Researcher: The target is a DUF4926 domain-containing protein from Cyanobacteriota.

Target sequence: MTQVSLFQWVELKHDVPNTPVKAGYQGVVLDYLNPTKTQKEPGYILEVFQDGETLDVVSVPISWVKPLSQIWGSTESASKQTA

Starting minibinder: QSPAAAIAAAALSGGSVEELEKFVNEGEKFSFSDLAILYKALITMLVASSKDKKKKRQLKKLKRKLQPHIDRAMEEEKRRNQ

Here is the predicted structure of the unmutated complex.
Amino acid sequence: MTQVSLFQWVELKHDVPNTPVKAGYQGVVLDYLNPTKTQKEPGYILEVFQDGETLDVVSVPISWVKPLSQIWGSTESASKQTA
Amino acid sequence: QSPAAAIAAAALSGGSVEELEKFVNEGEKFSFSDLAILYKALITMLVASSKDKKKKRQLKKLKRKLQPHIDRAMEEEKRRNQ
Repeated sequence: MTQVSLFQWVELKHDVPNTPVKAGYQGVVLDYLNPTKTQKEPGYILEVFQDGETLDVVSVPISWVKPLSQIWGSTESASKQTA
Repeated sequence: QSPAAAIAAAALSGGSVEELEKFVNEGEKFSFSDLAILYKALITMLVASSKDKKKKRQLKKLKRKLQPHIDRAMEEEKRRNQ
């Protein structure tokens, strides 16, 4: 029901296999992925940050993220919130 | 397919930071959706360029230039909804 907007901050609930991205890391939504025949859950493409810098770009099912109330437009603020 | 999507694809296939730079410098002319497409391409190139420090630095500079344009477009959407 609640939709996550482009550039909204989210937090990962799980480690992302074969990437340096771990549960608790935060990122912003870059794109929405519609379900397909092989992937029935919709997904997000995320820019994930570590220590205020881009760590990786990953694709995850929407169930793997916890939406945060902050919308990007203040990436400086988001870095301060990662604690 | 938008013009931004075609430009992003060309830059990614050619690995050209200069093509992205031209469009980032004109970022005020793009819609929010076009800016999001360009930003996604930029970040994709940035991550793919982890071993090319010069290219990575150039892409980080472009990222910083593009962010204010995205911020402005998002502010306009928020004001329309009030």

Modeller: All structures and binding outcomes here are computed predictions, with none measured in an assay.

Researcher: What happens with K40R, I43T, Q67L and D71E in the binder?

Modeller: Computed binding holds about level, so the starting sequence remains the working design. In the binder's third helix, Arg40 keeps lysine's salt bridge to target Asp31, while the smaller Thr43 loses target Leu30 but still meets Glu47 and Val57. In the fourth helix, Leu67 rests on target Trp72 as glutamine does, and Glu71 gives up aspartate's faint contact. Keeping the charge pair and most packing may explain the tie.

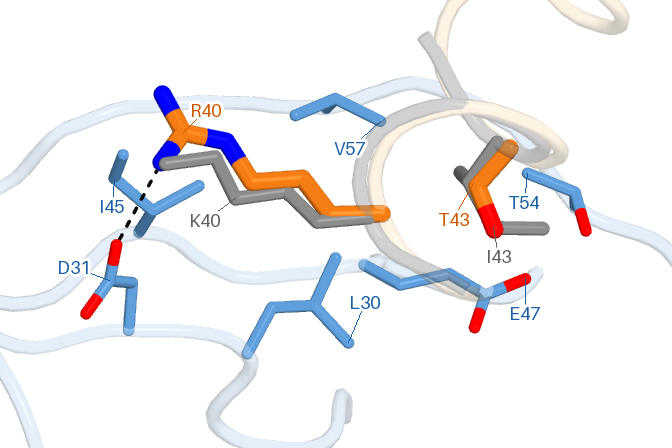
K40R and I43T near target Leu30, Asp31, Glu47 and Val57, with old side chains gray, new ones orange and target residues blue. The close-ups each come from a single predicted structure, whose polar contacts are dashed; the description keeps to bonds found in a majority of the models.

Researcher: And V47Y, K63N, I70V and M74L?

Modeller: This variant comes out far behind in the prediction, with no reliable placement on the target. Neutral asparagine cannot reproduce binder Lys63's salt bridge to target Glu47, and tyrosine is bulky for valine's spot against target Asp56 and Val57. Binder Ile70 and Met74, both touching target Phe7, are reshaped too, so the cause could lie anywhere among these.

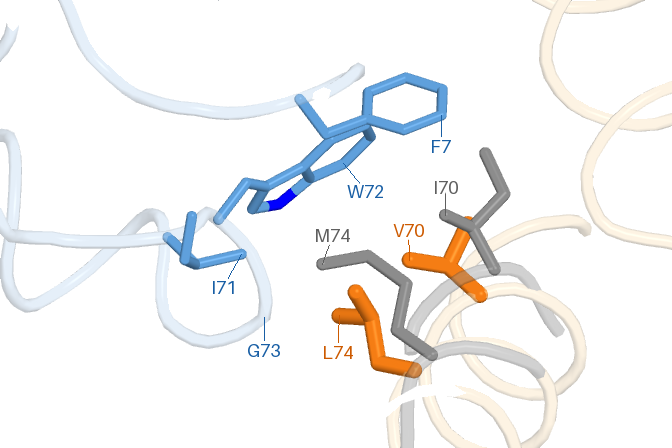
M74L and I70V overlaid on the working design's pose, near target Phe7, Ile71 and Trp72.

Researcher: How about Y39I, I43K, L46N and D71H?

Modeller: Computed binding goes down sharply, and the bound arrangement is uncertain. In the working design, binder Tyr39 lies against target Phe7, Leu30 and Trp72 and hydrogen-bonds to Glu47. Isoleucine has neither its ring nor its hydroxyl. Lys43 and Asn46 also put polar groups where the binder has nonpolar packing, plausibly adding to the loss.

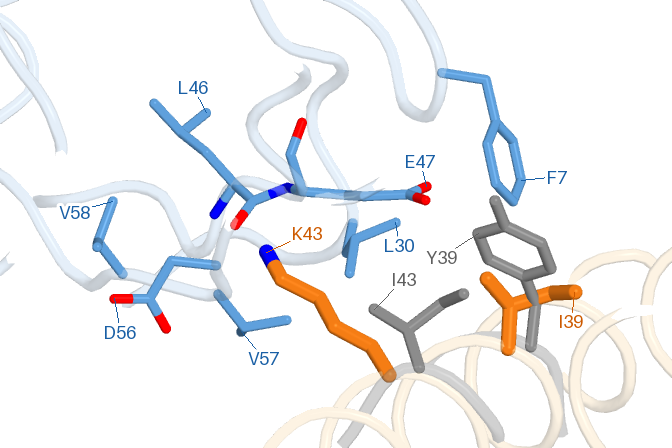
Y39I and I43K overlaid on the working design's pose, near target Phe7, Leu30, Glu47 and Val57.

Researcher: What do Y39F, K63L, D71I and M74I do?

Modeller: They underperform badly in silico, leaving no trustworthy pose. Binder Phe39 keeps the ring but lacks the hydroxyl, and Leu63 has no charge. Target Glu47 would thus lose both its hydrogen bond and its salt bridge. Covering an acid without polar partners is generally costly, which may be the trouble here.

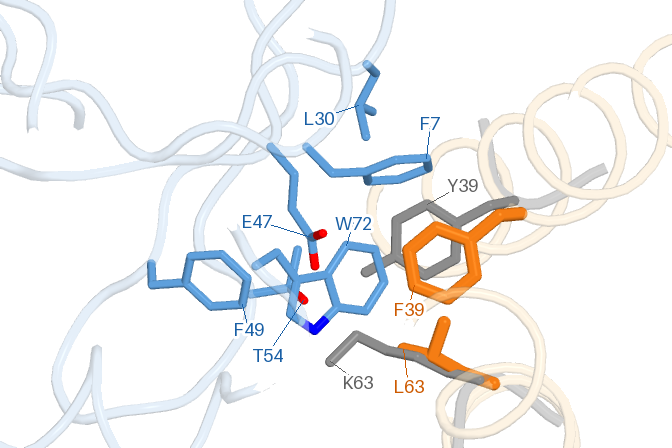
Y39F and K63L overlaid on the working design's pose, near target Phe7, Leu30, Glu47 and Trp72.

Researcher: What about T44Q, K63Y, Q67R and I70M?

Modeller: The prediction puts this variant far behind and cannot dock it convincingly. Binder Thr44 has no stable contact to lose, but Tyr63 removes the positive charge paired with target Glu47. Arg67 and Met70 also alter side chains that lean on target Trp72. Whatever charge the arginine supplies, it does not rescue the combination.

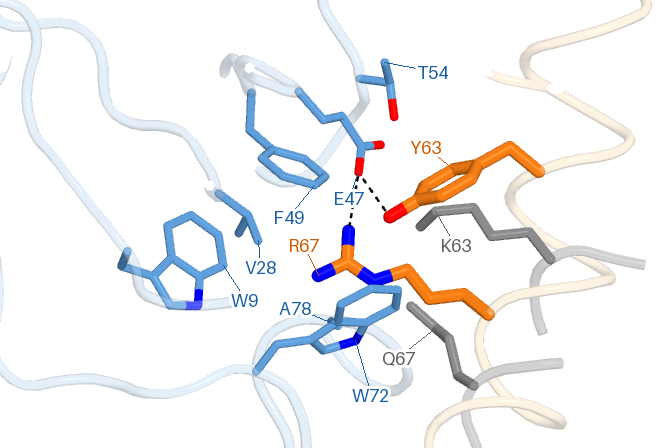
Q67R and K63Y near target Glu47, Phe49, Thr54 and Trp72.

Researcher: Suppose the changes are F32W, Y39S, L46Q and M74K.

Modeller: Computed binding goes down steeply, with no dependable complex. Binder Phe32, Tyr39 and Met74 all touch target Phe7 in the working design. The first grows, the second shrinks to serine and the third becomes charged, so I suspect the nonpolar cover around that ring is disrupted.

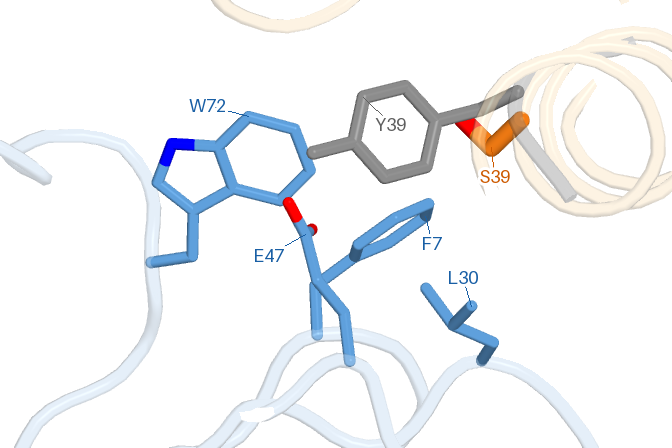
Y39S overlaid on the working design's pose, near target Phe7, Leu30, Glu47 and Trp72.

Researcher: How do A36T, K40R, I43V and I70R fare?

Modeller: They come out far behind in the prediction, and the placement is doubtful. K40R also appears in the variant that holds level, so suspicion falls more on the rest. Binder Thr36 may crowd target Phe7, Val43 shortens a side chain touching target Leu30, and Arg70 brings charge to isoleucine's place against target Phe7 and Trp72.

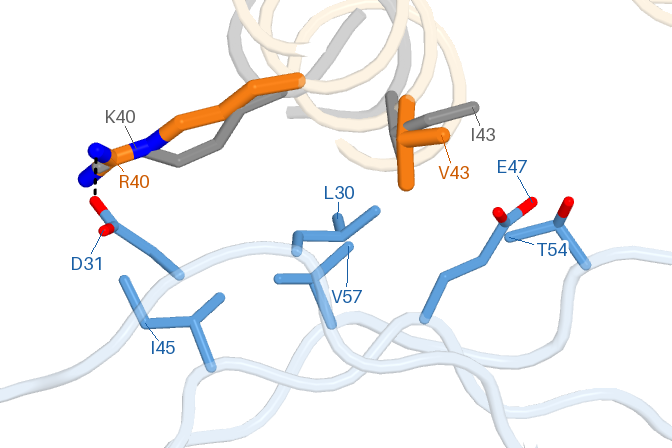
I43V and K40R near target Leu30, Asp31, Ile45 and Val57.

Researcher: And V47M, K63H, Q67F and M74F?

Modeller: In silico, that set underperforms by a wide margin and finds no credible pose. Histidine is shorter than lysine and mostly neutral, a poor substitute opposite target Glu47. The other changes add bulk where the binder already meets target Val57, Trp72 and Phe7, so crowding is also possible.

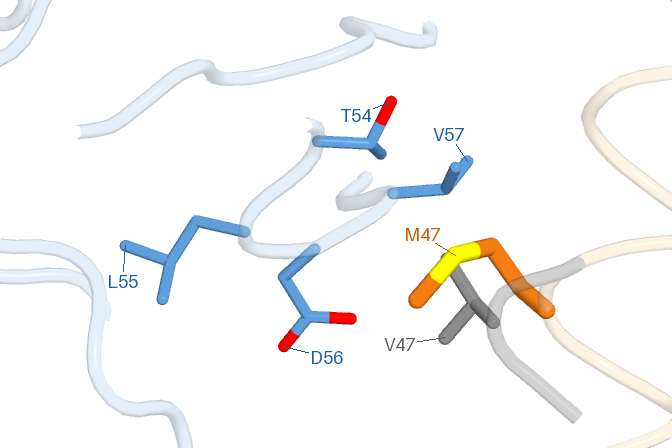
V47M near target Thr54, Leu55, Asp56 and Val57.

Researcher: What comes of F23L, V47K, I70M and D71E?

Modeller: Computed binding goes down, plainly though not drastically. Binder Lys47 gains a salt bridge to target Asp56 and a hydrogen bond to the backbone of Val57. Met70 keeps isoleucine's partners, Glu71 touches target Gly73, and position 23, in the second helix, stays out of steady contact. However, binder Phe32 loses target Leu6, and Lys40 loses its packing against target Leu30 and Ile45. The new polar bonds apparently do not make up for the looser fit elsewhere.

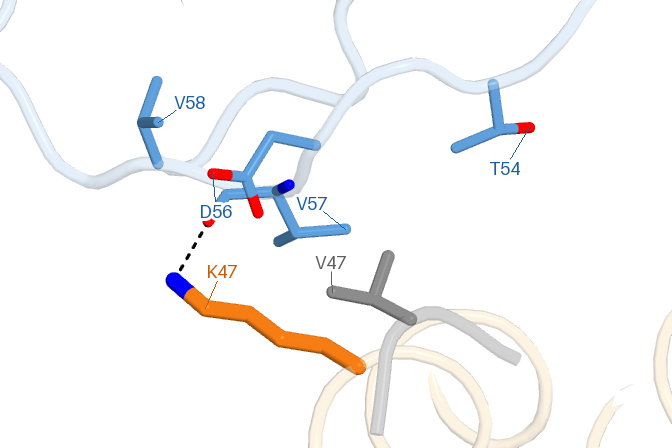
V47K near target Thr54, Asp56, Val57 and Val58.

Researcher: What about A36G, V47Y, K63R and Q67D?

Modeller: These leave the binder far behind in the prediction, without a reliable position. Arg63 retains the charge, but Gly36 removes the methyl group touching target Phe7 and may loosen the helix. Tyr47 again adds bulk, and Asp67 puts an acid beside target Trp72. Arginine itself cannot be judged in that company.

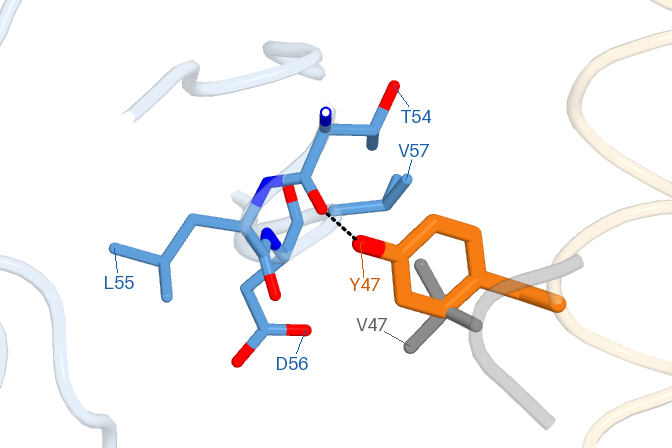
V47Y near target Thr54, Leu55, Asp56 and Val57.

Researcher: And L46A with D71E?

Modeller: The pair is about even in the prediction, and the starting sequence stays the working design. Binder Ala46 loses leucine's contact with target Thr54, while Glu71 settles against target Gly73, which aspartate only grazes. Either these contacts matter little or their effects cancel.

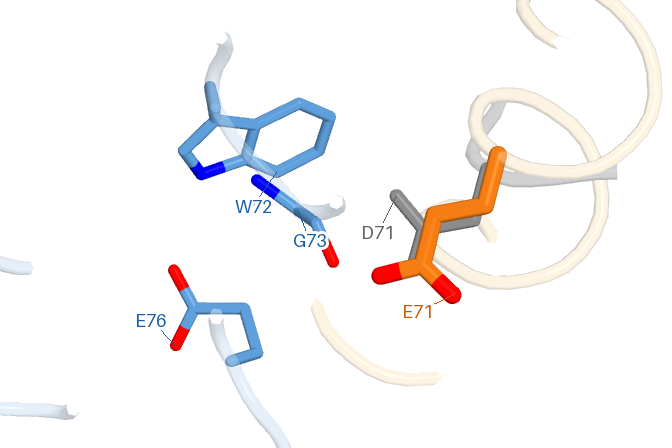
D71E near target Trp72, Gly73 and Glu76.

Researcher: How does the binder take F32Q, K40V, I43L and I70K?

Modeller: It underperforms heavily in silico, and its docking is unresolved. Val40 cannot form lysine's salt bridge to target Asp31, and Leu43 reshapes the side chain against target Leu30 and Val57. Gln32 and Lys70 make two nonpolar neighbours of target Phe7 polar. Both charge pairing and packing probably suffer.

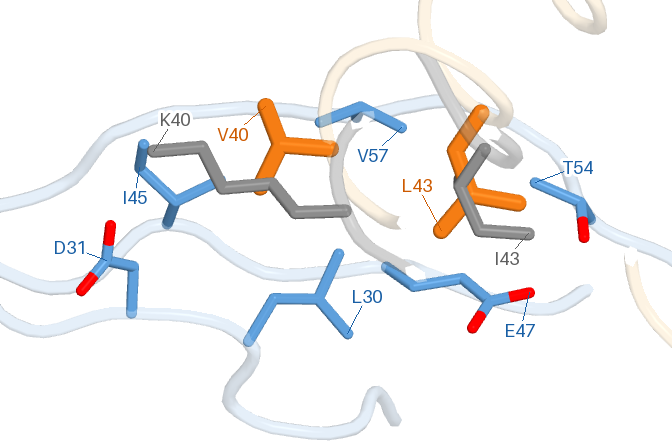
I43L and K40V near target Leu30, Asp31, Ile45 and Val57.

Researcher: What happens with S50R, K65E, Q67V and D71L?

Modeller: Computed binding goes up clearly, and this becomes the working design. Arg50, in a binder loop, hydrogen-bonds to the backbone of target Leu55, where serine has no lasting contact. Val67 stays against target Trp72, and Leu71 packs against Trp72 and Gly73, which aspartate merely brushes. Binder Glu65 has no steady partner, and Met74 loses target Ile71. Nonpolar cover for the tryptophan is a plausible benefit, though no change is tested alone.

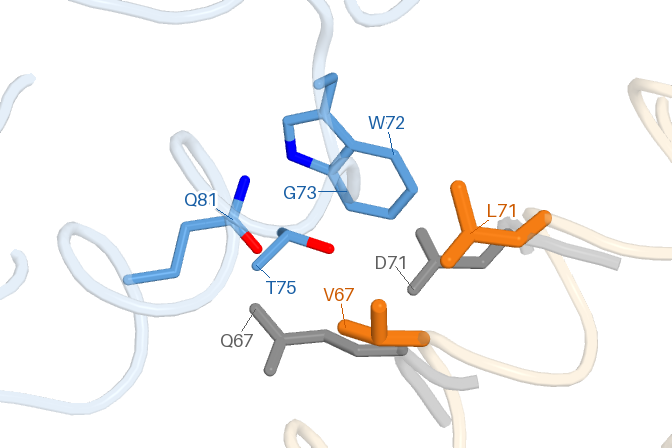
D71L and Q67V near target Trp72, Gly73, Thr75 and Gln81.

Researcher: On that design, what do A36V, Y39F, L46K and K63H do?

Modeller: They come out far behind in the prediction, with no convincing bound structure. Binder Lys63 in this working design both pairs with target Glu47 and hydrogen-bonds to Thr54. Replacing it while removing binder Tyr39's hydroxyl would again deprive the acid of its partners. Val36 might also crowd target Phe7.

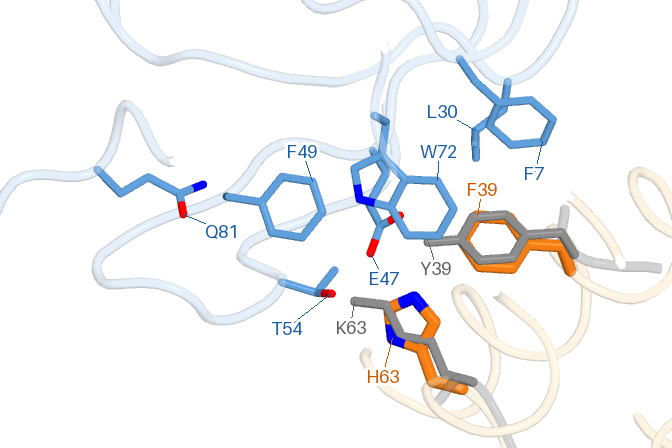
Y39F and K63H near target Phe7, Glu47, Thr54 and Trp72.

Researcher: And T44V, K63F, V67I and I70V?

Modeller: Computed binding goes down a long way, and the pose is unreliable. Binder Thr44 only skims target Val57, and the changes at 67 and 70 add or remove one carbon beside target Trp72. Phe63 is my main suspect, since it can make neither lysine's salt bridge nor its hydrogen bond.

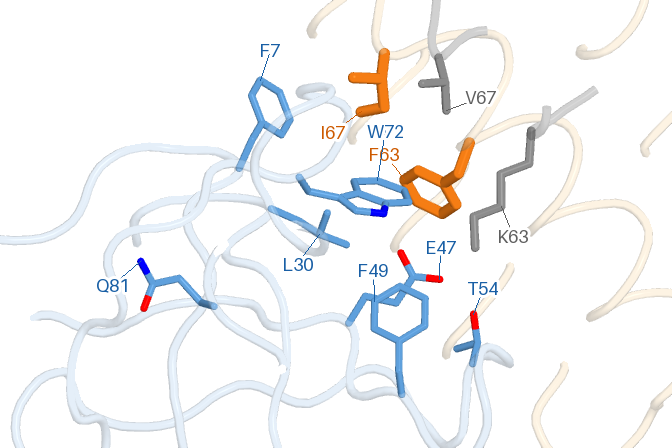
K63F and V67I near target Glu47, Phe49, Thr54 and Trp72.

Researcher: What about F32L, Y39L, I43M and L71A?

Modeller: This variant underperforms severely in silico. Binder Leu39 still touches target Phe7, Leu30 and Trp72 but no longer reaches Glu47. Binder Leu32 loses target Leu6, Met43 loses target Leu30 and Val57, and Ala71 drops out of contact. Binder Ala36 picks up target Leu6 and Met74 regains target Ile71, but that seems too little to offset the thinner packing and missing hydrogen bond.

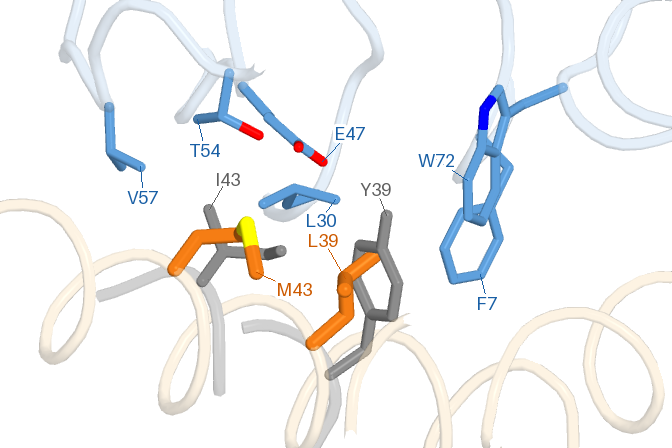
Y39L and I43M near target Phe7, Leu30, Glu47 and Val57.

Researcher: How do E19L and R50L fare?

Modeller: They come out clearly ahead in the prediction and are carried forward. Binder Leu50 gives up arginine's hydrogen bond and only brushes target Thr54 and Leu55, so that bond appears dispensable. Position 19, in the second helix, has no steady target contact before or after. Binder Leu46 packs more firmly against target Thr54, while Met74 loses target Phe7. These contacts do not readily explain the gain.

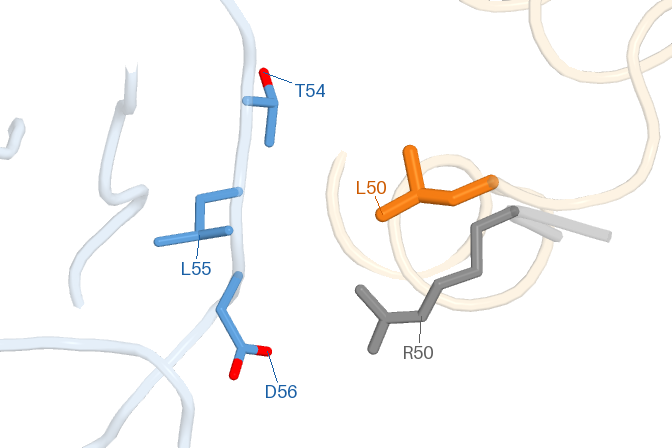
R50L near target Thr54, Leu55 and Asp56.

Researcher: Which design is best overall?

Modeller: That one, carrying E19L, S50L, K65E, Q67V and D71L relative to the start. It comes out far ahead of the starting design in the prediction, with a confidently modelled interface.

Final sequence: QSPAAAIAAAALSGGSVELLEKFVNEGEKFSFSDLAILYKALITMLVASLKDKKKKRQLKKLKRELVPHILRAMEEEKRRNQ

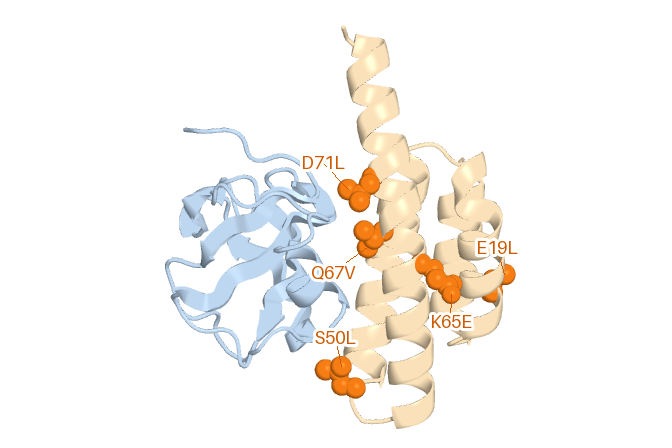
The final complex, with the target pale blue, the binder pale orange and side chains differing from the start as orange spheres.

Researcher: So what does this target want from a binder?

Modeller: The predictions favor nonpolar packing with well-placed polar partners for the target's acids. On the binder's third helix, that means aromatic Phe32 and small Ala36 against target Phe7, and compact Ile43 and Val47 against target Val57. On the fourth, it means nonpolar Val67, Ile70, Leu71 and Met74 around target Trp72.

Binder Tyr39 seems central, spanning target Phe7, Leu30 and Trp72 while its hydroxyl meets Glu47, which also pairs with binder Lys63. Every variant replacing either of these binder residues falls far behind in the prediction, though always alongside other changes. Lysine or arginine at binder position 40 suits target Asp31, and the final model pairs binder Lys56 and Lys60 with target Glu53.

The predictions argue against leaving target Glu47 unpartnered, putting charge beside target Phe7, enlarging binder Val47, or trading packing for an extra salt bridge. Binder positions 46, 50, 67 and 71 look more open to change.